The target is a DUF1654 domain-containing protein from Pseudomonas.

Target sequence: MRTSPSFSTTPPHTYERIGHRLRDLVSAPKAQRLQCVTVRRLKEEDPADWRRVINEIAGTAGVKVEDLGNEAYRIAWSDYCDY

Starting antibody Fv, with heavy (HC) and light (LC) chains each numbered sequentially: VH: QVQLVQSGAEVKKPGSSVKVSCKASGGTSYLGIVSWVRQAPGQGLEWMGWIDAYDGNTNYAQKFQGRVIITADESSNTAYMELNSLKSEDTAVYYCAKPSERFLTEYIFKRGVPLDIWGQGTMVTVSS VL: DIVLTQTPLSLPVSLGDQASISCRSSQSLLHSNGNTYLHWYLQKPGQSPKLLIYKASNRFSGVPDRFSGSGSGTDFTLKISRVEAEDLGVYFCSQNLPGSPVTFGAGTKLELK

Co-folded model of the target and the binder:
Amino acid sequence: MRTSPSFSTTPPHTYERIGHRLRDLVSAPKAQRLQCVTVRRLKEEDPADWRRVINEIAGTAGVKVEDLGNEAYRIAWSDYCDY
Amino acid sequence: QVQLVQSGAEVKKPGSSVKVSCKASGGTSYLGIVSWVRQAPGQGLEWMGWIDAYDGNTNYAQKFQGRVIITADESSNTAYMELNSLKSEDTAVYYCAKPSERFLTEYIFKRGVPLDIWGQGTMVTVSS
Amino acid sequence: DIVLTQTPLSLPVSLGDQASISCRSSQSLLHSNGNTYLHWYLQKPGQSPKLLIYKASNRFSGVPDRFSGSGSGTDFTLKISRVEAEDLGVYFCSQNLPGSPVTFGAGTKLELK
Repeated sequence: MRTSPSFSTTPPHTYERIGHRLRDLVSAPKAQRLQCVTVRRLKEEDPADWRRVINEIAGTAGVKVEDLGNEAYRIAWSDYCDY
Repeated sequence: QVQLVQSGAEVKKPGSSVKVSCKASGGTSYLGIVSWVRQAPGQGLEWMGWIDAYDGNTNYAQKFQGRVIITADESSNTAYMELNSLKSEDTAVYYCAKPSERFLTEYIFKRGVPLDIWGQGTMVTVSS
Repeated sequence: DIVLTQTPLSLPVSLGDQASISCRSSQSLLHSNGNTYLHWYLQKPGQSPKLLIYKASNRFSGVPDRFSGSGSGTDFTLKISRVEAEDLGVYFCSQNLPGSPVTFGAGTKLELK
């Protein structure tokens, strides 16, 4: 089990891997057309790292996050999301 | 804090190749996107290309297309730049550079990211 | 490729002077996502480049507030309100507009008169 580090100088490996996975999901042709995507934490991803990434996305200008329950979120990066 | 540590200076003959390494250390930061930028003596900065270490995709500046090969080894957190068919005008300091994790969300949304972590540079001298 | 033209190429100053460096882009750096992909770097003698300003006007962490960036579209300016000795070096603008190769301006050398 991987946990978030107690110090900010040694970020967990799972944190960056979640970021790369979310980039893949954002890059998919359907997501790019809709300007939104629905994502869920994978079992192997540390829950603390998942929450950290989602929180940072929610604080990003021009990006909206909707909590769908069960660790799933809808992420939209424009005012219009045709979903 | 993550640091990029590059391999040592090299002296090469024209027509040969050079391979410069760039290792992420000082933490356990994942490589992510790594760019290579060179600077000839007394000259400006010239972008050569980048690699996304996660999926292996590369993008090369047109000037270097066909001569440069950028690779990454995720297991060792090391990126490499190989420049072939060296000429005297390839004499330069070669830098690797990457965005820090503070730009992870920009990376996620394909919003180009600035380069805030730079290696110390590797001098490559091409002379006969 | 997007061409960045910096002026001046050499900027002699006295300590305490205000300095202003221009970067002009051959095409707009404003992306449809609302971001402007123009960045400023400082390379001090014998050192690697360091990020100063990102996305035209955002001061990077640890950069003194005497540095400011402005502009939009194709015309950008970096200002130093009171030049200090540690500010001497070469300033580069750079663009990384999504979908285009990364390019740099030729640099502006800030040096003592």

None of these binders has been made or assayed, and all structures and binding effects are predictions.

## Mutant 1: HC 30 and 104

HC Y30→L/L104→F is predicted to bind the target more tightly than the starting design. In CDR-H1, the leucine trades the tyrosine's contacts with target E16 and H20 for one with H13. In CDR-H3, the phenylalanine keeps target Y15 and G19 and adds E16, perhaps because a flat ring covers more of this helix. Neither substitution is isolated, and both enter the reference, the best design so far.

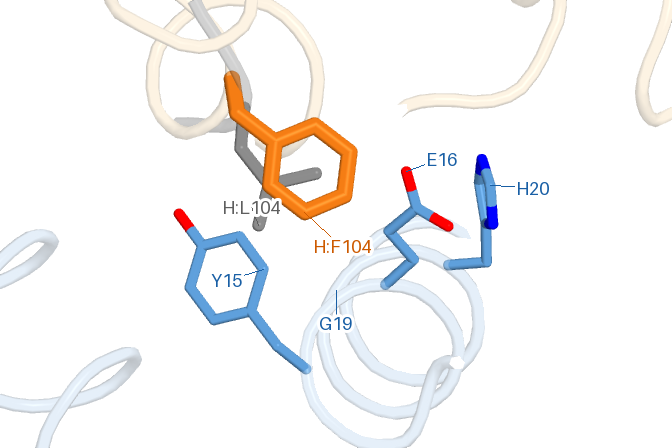
HC L104→F near target Y15, E16, G19 and H20, with the old side chain gray, the new one orange and target residues blue. Throughout, dashed lines are the polar contacts of just the one model drawn; only those that persist from model to model count as bonds in the text.

## Mutant 2: HC 111

HC R111→V is flagged for a predicted loss of affinity. The CDR-H3 arginine hydrogen-bonds to the backbone of target A61, whereas valine, probably too short, finds no lasting contact. A salt bridge between HC D55 and target R23 also disappears. The reference is unchanged.

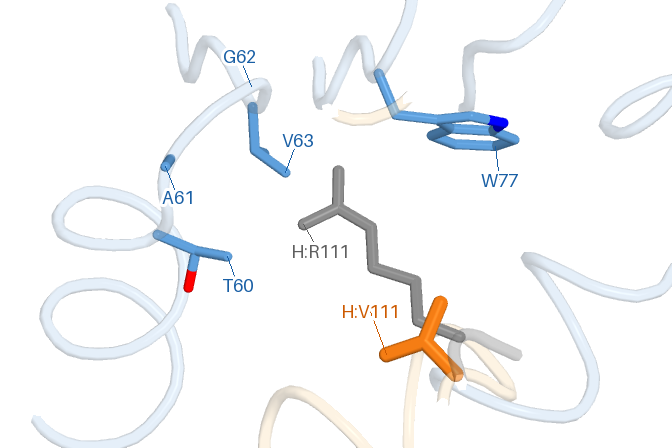
HC R111→V near target A61 and W77.

## Mutant 3: HC 109

HC F109→L represents a gain in modelled binding and is carried forward. The CDR-H3 phenylalanine lies against hydrophobic target residues V26, I57, V63, I75 and W77, while leucine touches only T60. These contacts do not explain the gain, although a smaller side chain may let the loop settle more easily.

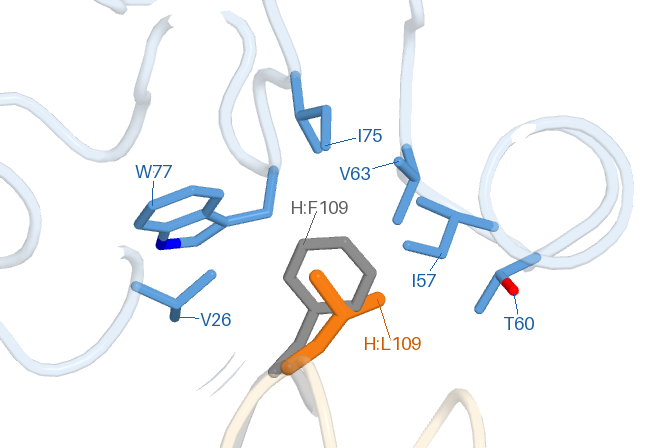
HC F109→L near target V26, I57, T60, V63, I75 and W77.

## Mutant 4: HC 109

After HC L109→Y, the predicted interface is much less stable, so leucine stays. Tyrosine leaves target T60 for V26, V63 and W77, but HC K110 loses target S27, and HC S29 loses its hydrogen bond to target E16. Together with the phenylalanine result, this suggests that an aromatic ring fits awkwardly, and a hydroxyl may add a burial cost.

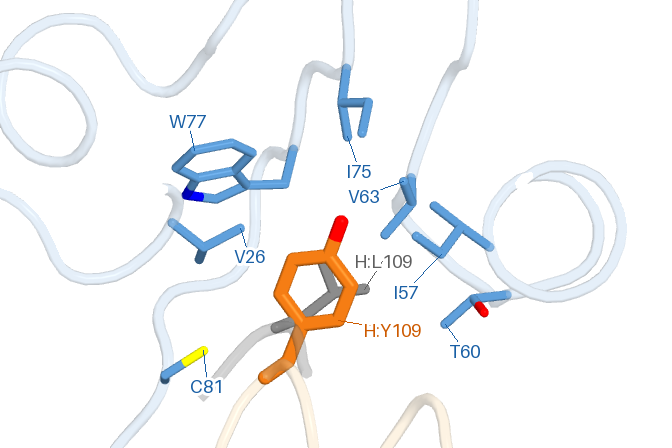
HC L109→Y near target V26, T60, V63 and W77.

## Mutant 5: HC 27 and 30

The computed outcome of HC G27→W/L30→Q is no real change in binding. Tryptophan reaches target S4, where glycine has no steady partner. Glutamine hydrogen-bonds to target H20, replacing the packing and backbone hydrogen bond that leucine makes with E16 in the current reference. These CDR-H1 changes may be minor or may cancel, and neither is kept.

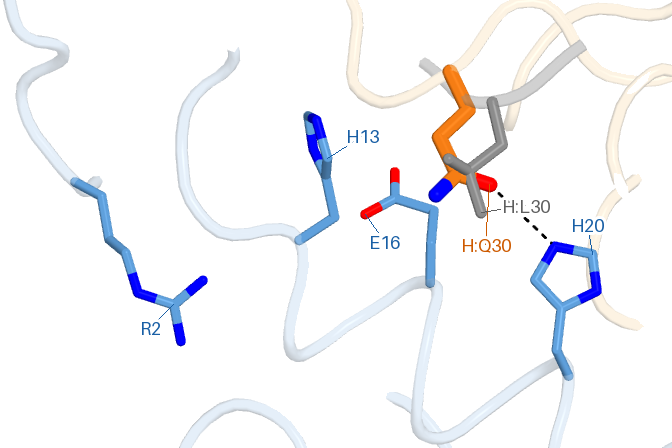
HC L30→Q near target H13, E16 and H20.

## Mutant 6: HC 52

HC D52→Y probably binds less tightly, according to the prediction, and is dropped. The CDR-H2 aspartate forms a salt bridge with target R23; tyrosine instead packs against and hydrogen-bonds to H20. HC Y54 also loses its hydrogen bond to target D24. The new contacts apparently cannot replace the charge pair and its neighboring interactions.

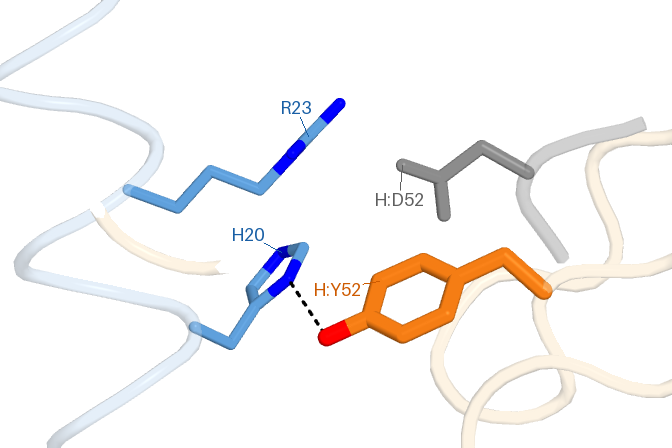
HC D52→Y near target H20 and R23.

## Mutant 7: HC 52 and 104

HC D52→K/F104→Q signals a large predicted loss of affinity and is rejected. Lysine, now sharing the charge of target R23, gives up the salt bridge and finds no stable partner. Glutamine contacts target Y15 and bonds to its backbone, but abandons the ring's contacts with E16, G19 and H20. The binder shifts on the target, and either substitution could be responsible.

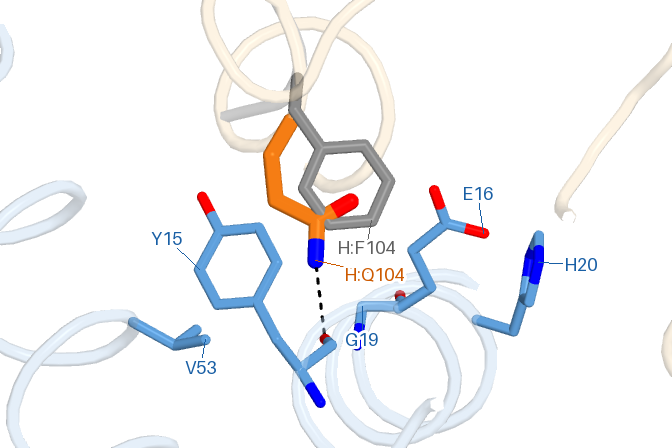
HC F104→Q near target Y15, E16, G19 and H20.

## Mutant 8: HC 107

HC Y107→K amounts to a severe loss for predicted binding and is not retained. The CDR-H3 tyrosine packs against target H20 and R23, hydrogen-bonding to the former and, through backbone, to the latter. With lysine, the complex cannot be placed reliably. Removing the ring and bringing a positive charge near target R23 may both contribute.

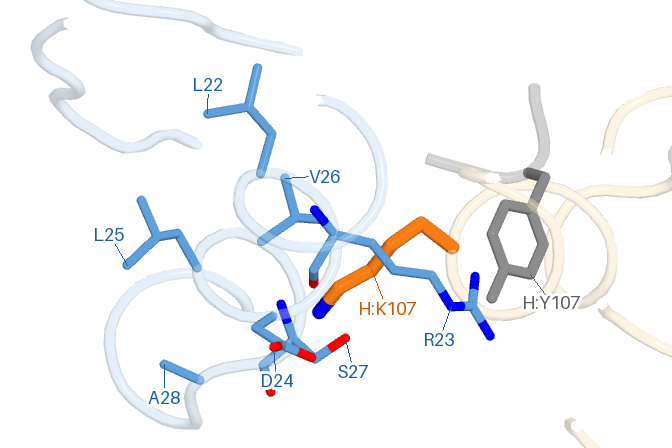
HC Y107→K near target R23, with the mutant overlaid on the earlier design's pose.

## Mutant 9: HC 54 and 107

With HC Y54→G/Y107→W, the modelled interface is less stable, and the reference stands. Glycine only grazes target H20, forfeiting the CDR-H2 tyrosine's packing there and its hydrogen bond to D24. Tryptophan preserves the contacts at HC 107 except the hydrogen bond to target H20. Both sites give something up, so the cost cannot be apportioned.

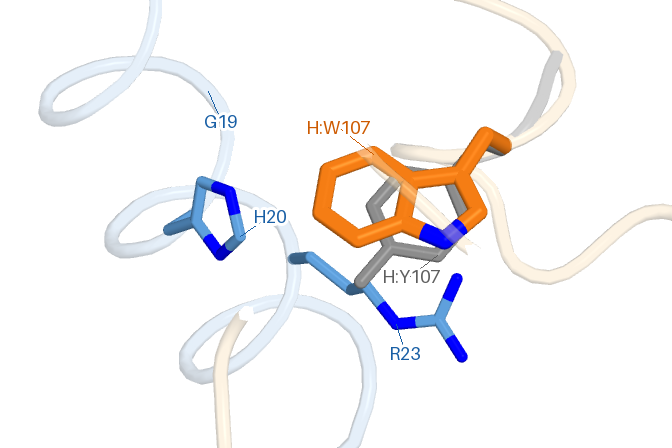
HC Y107→W near target G19, H20 and R23.

## Mutant 10: HC 108

The predicted outcome of HC I108→T is a large loss of binding, so isoleucine remains. Threonine still meets target G19, L22 and R23 but no longer reaches I57, and HC T105 switches its hydrogen bond from target T60 to E56. A shorter, polar side chain likely suits this largely nonpolar CDR-H3 site poorly.

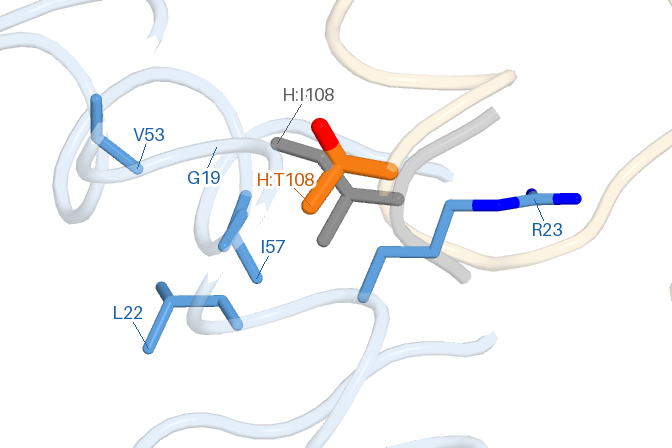
HC I108→T near target G19, L22, R23 and I57.

## Mutant 11: HC 52 and 108

HC D52→N/I108→P is expected to bind far less tightly and is discarded. No dependable binding geometry emerges. Asparagine lacks the charge that pairs with target R23, while proline removes the isoleucine's packing and may distort CDR-H3. Their effects cannot be separated.

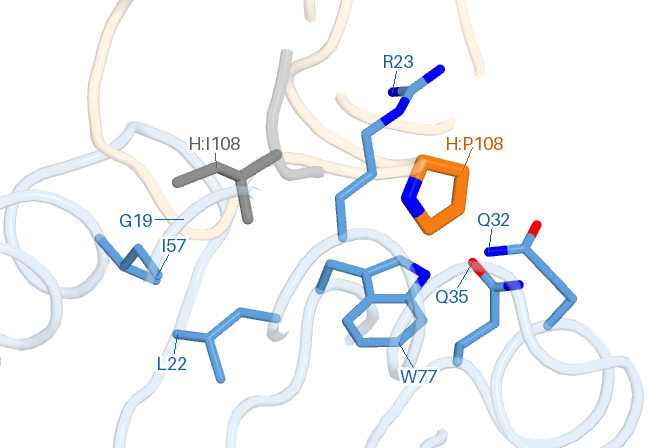
HC I108→P near target G19, L22, R23 and I57, with the mutant overlaid on the earlier design's pose.

## Mutant 12: HC 101

HC E101→G is flagged for lower predicted affinity and is not adopted. The CDR-H3 glutamate sits near the like-charged target E16, and glycine makes no steady contact. Relieving that repulsion might be expected to help, so the contacts leave the result unexplained. Glycine may make the loop too flexible.

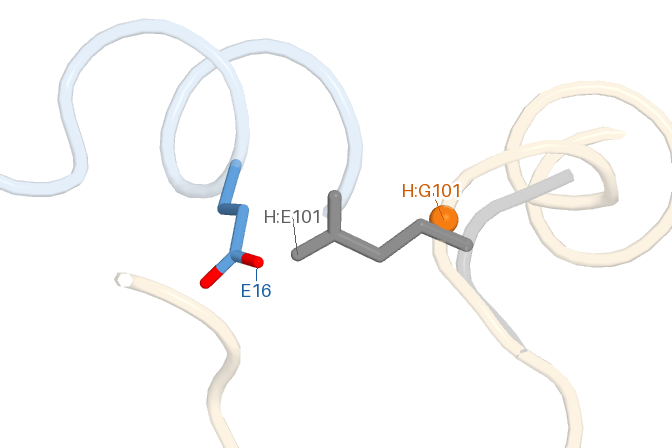
HC E101→G near target E16.

## Mutant 13: HC 107 and 108

HC Y107→F/I108→L constitutes a major loss for modelled binding and is set aside. Both substitutions are conservative, yet the complex has no reliable arrangement. One removes a hydroxyl beside target H20; the other moves a branch point against target G19, L22, R23 and I57. This segment appears to need a precise fit, though the responsible position is unresolved.

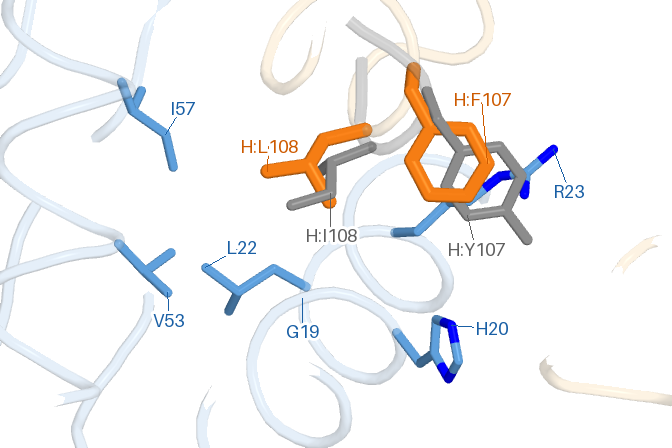
HC Y107→F/I108→L near target G19, H20, L22, R23 and I57.

## Mutant 14: HC 54

After HC Y54→R, the computed interface is far less stable, so tyrosine is retained. Its ring rests on target H20 and its hydroxyl can bond to D24, whereas the arginine mutant has no trustworthy pose. Although arginine could in principle pair with target D24, nearby R21 and R23 may repel it.

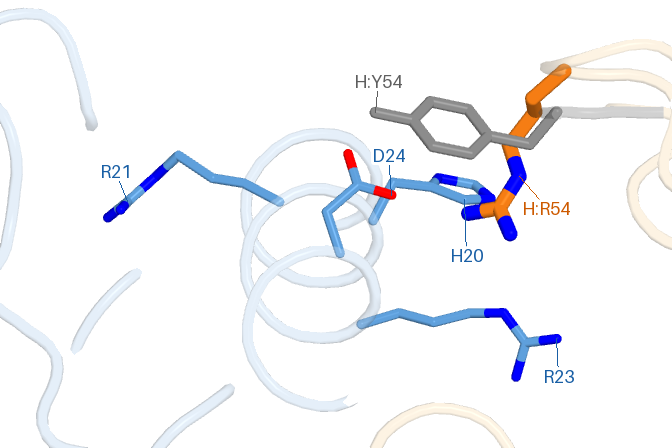
HC Y54→R near target H20, R21, R23 and D24, with the mutant overlaid on the earlier design's pose.

## Mutant 15: HC 27 and 110

The outcome of HC G27→D/K110→D is a predicted loss of binding, and neither is kept. HC 27 has no steady target contact before or after. In CDR-H3, aspartate turns a like-charge approach to target R23 into a salt bridge, but surrenders the lysine's packing on R23, V26 and S27. That packing may outweigh the charge pair, although an effect of HC D27 cannot be excluded.

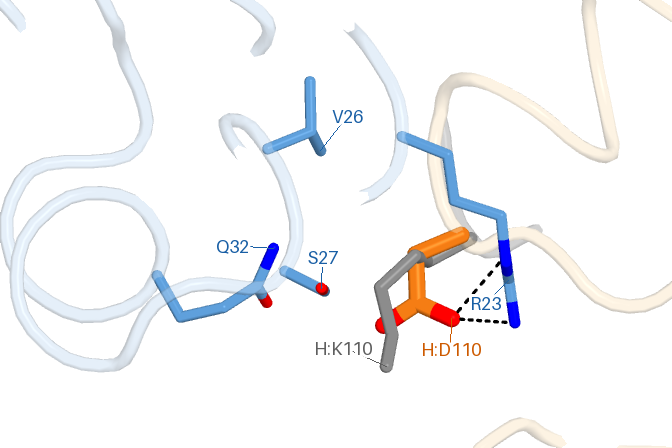
HC K110→D near target R23, V26 and S27.

## Mutant 16: HC 107

HC Y107→Q is predicted to leave the binder holding the target much less tightly, and is rejected. Glutamine only brushes target R23 and loses the tyrosine's contacts with H20. Since a neutral replacement also fares badly, the lysine result probably reflects more than charge, pointing to the tyrosine's packing and hydrogen bonding.

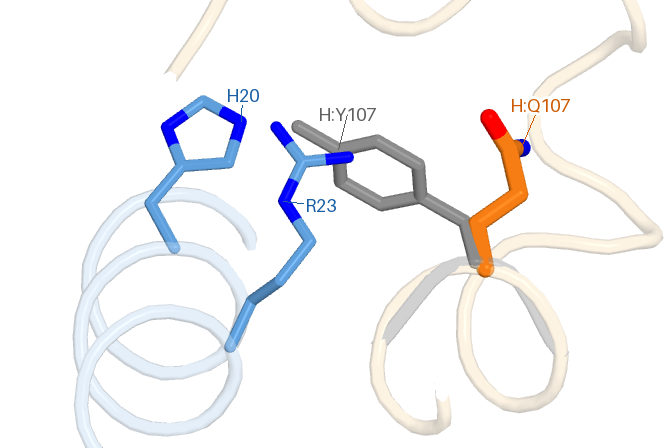
HC Y107→Q near target H20 and R23.

## Mutant 17: HC 111

HC R111→L registers a predicted gain in affinity and joins the reference. Leucine exchanges the hydrogen bond to the backbone of target A61 for packing against W77. HC L109 also moves from target T60 onto V63 and W77, while HC E106 picks up T60. Given the valine result, hydrophobicity alone seems insufficient: the side chain must also reach target W77.

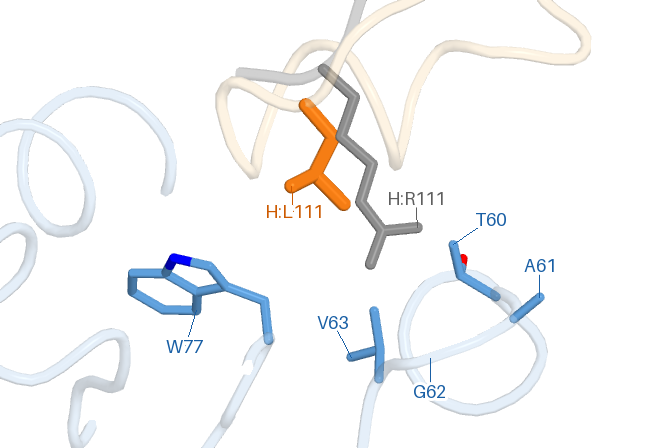
HC R111→L near target A61, V63 and W77.

## Mutant 18: HC 26

HC G26→S is essentially neutral for predicted binding and is not carried forward. Neither residue at this CDR-H1 position contacts the target consistently, which probably accounts for the lack of effect.

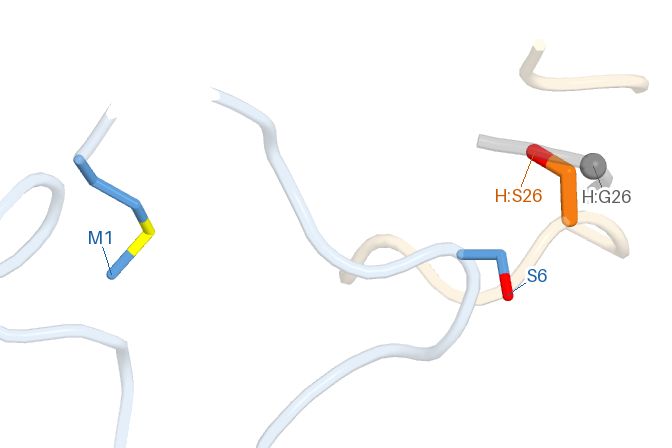
HC G26→S with target M1 and S6.

## The final design and the target's preferences

The best design is mutant 17, which carries HC Y30→L/L104→F/F109→L/R111→L. It is predicted to bind far better than the starting design, with a confidently modelled interface.

Final sequence: VH: QVQLVQSGAEVKKPGSSVKVSCKASGGTSLLGIVSWVRQAPGQGLEWMGWIDAYDGNTNYAQKFQGRVIITADESSNTAYMELNSLKSEDTAVYYCAKPSERFFTEYILKLGVPLDIWGQGTMVTVSS VL: DIVLTQTPLSLPVSLGDQASISCRSSQSLLHSNGNTYLHWYLQKPGQSPKLLIYKASNRFSGVPDRFSGSGSGTDFTLKISRVEAEDLGVYFCSQNLPGSPVTFGAGTKLELK

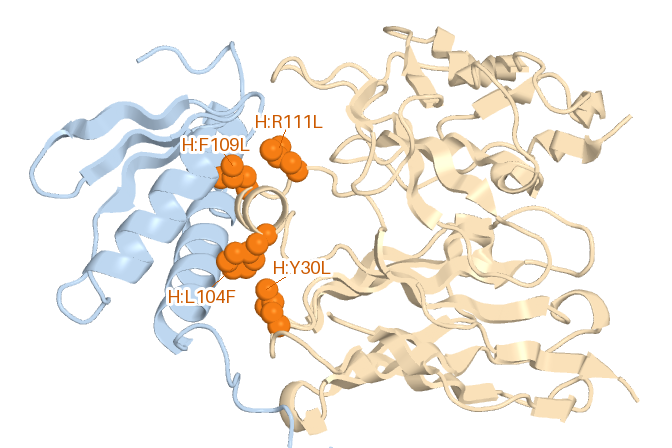
The final complex, with the target pale blue, the binder pale orange and side chains that differ from the start shown as orange spheres.

The predictions favor an interface carried mainly by CDR-H3. They support tyrosine at HC 107 against target H20 and R23, and isoleucine at HC 108 against target G19 and L22. Leucines at HC 109 and 111 suit the hydrophobic surface around target V63 and W77. Phenylalanine at HC 104 covers target Y15, E16 and G19, though its benefit is seen only together with HC L30. HC K110 supplies packing on target V26 and S27.

In CDR-H2, the predictions favor an acid at HC 52 for target R23 and tyrosine at HC 54 for target H20 and D24. LC S32, N33 and N35 add contacts with target A61, G62, S78 and Y80, but their preferences are untested.

The predictions argue against lysine or glutamine at HC 107, a small polar residue at HC 108, aromatics at HC 109, valine at HC 111, arginine at HC 54, glycine at HC 101 and loss of the acid at HC 52. Throughout, they appear to reward side chains that fit and preserve neighboring interactions over those that merely add contacts.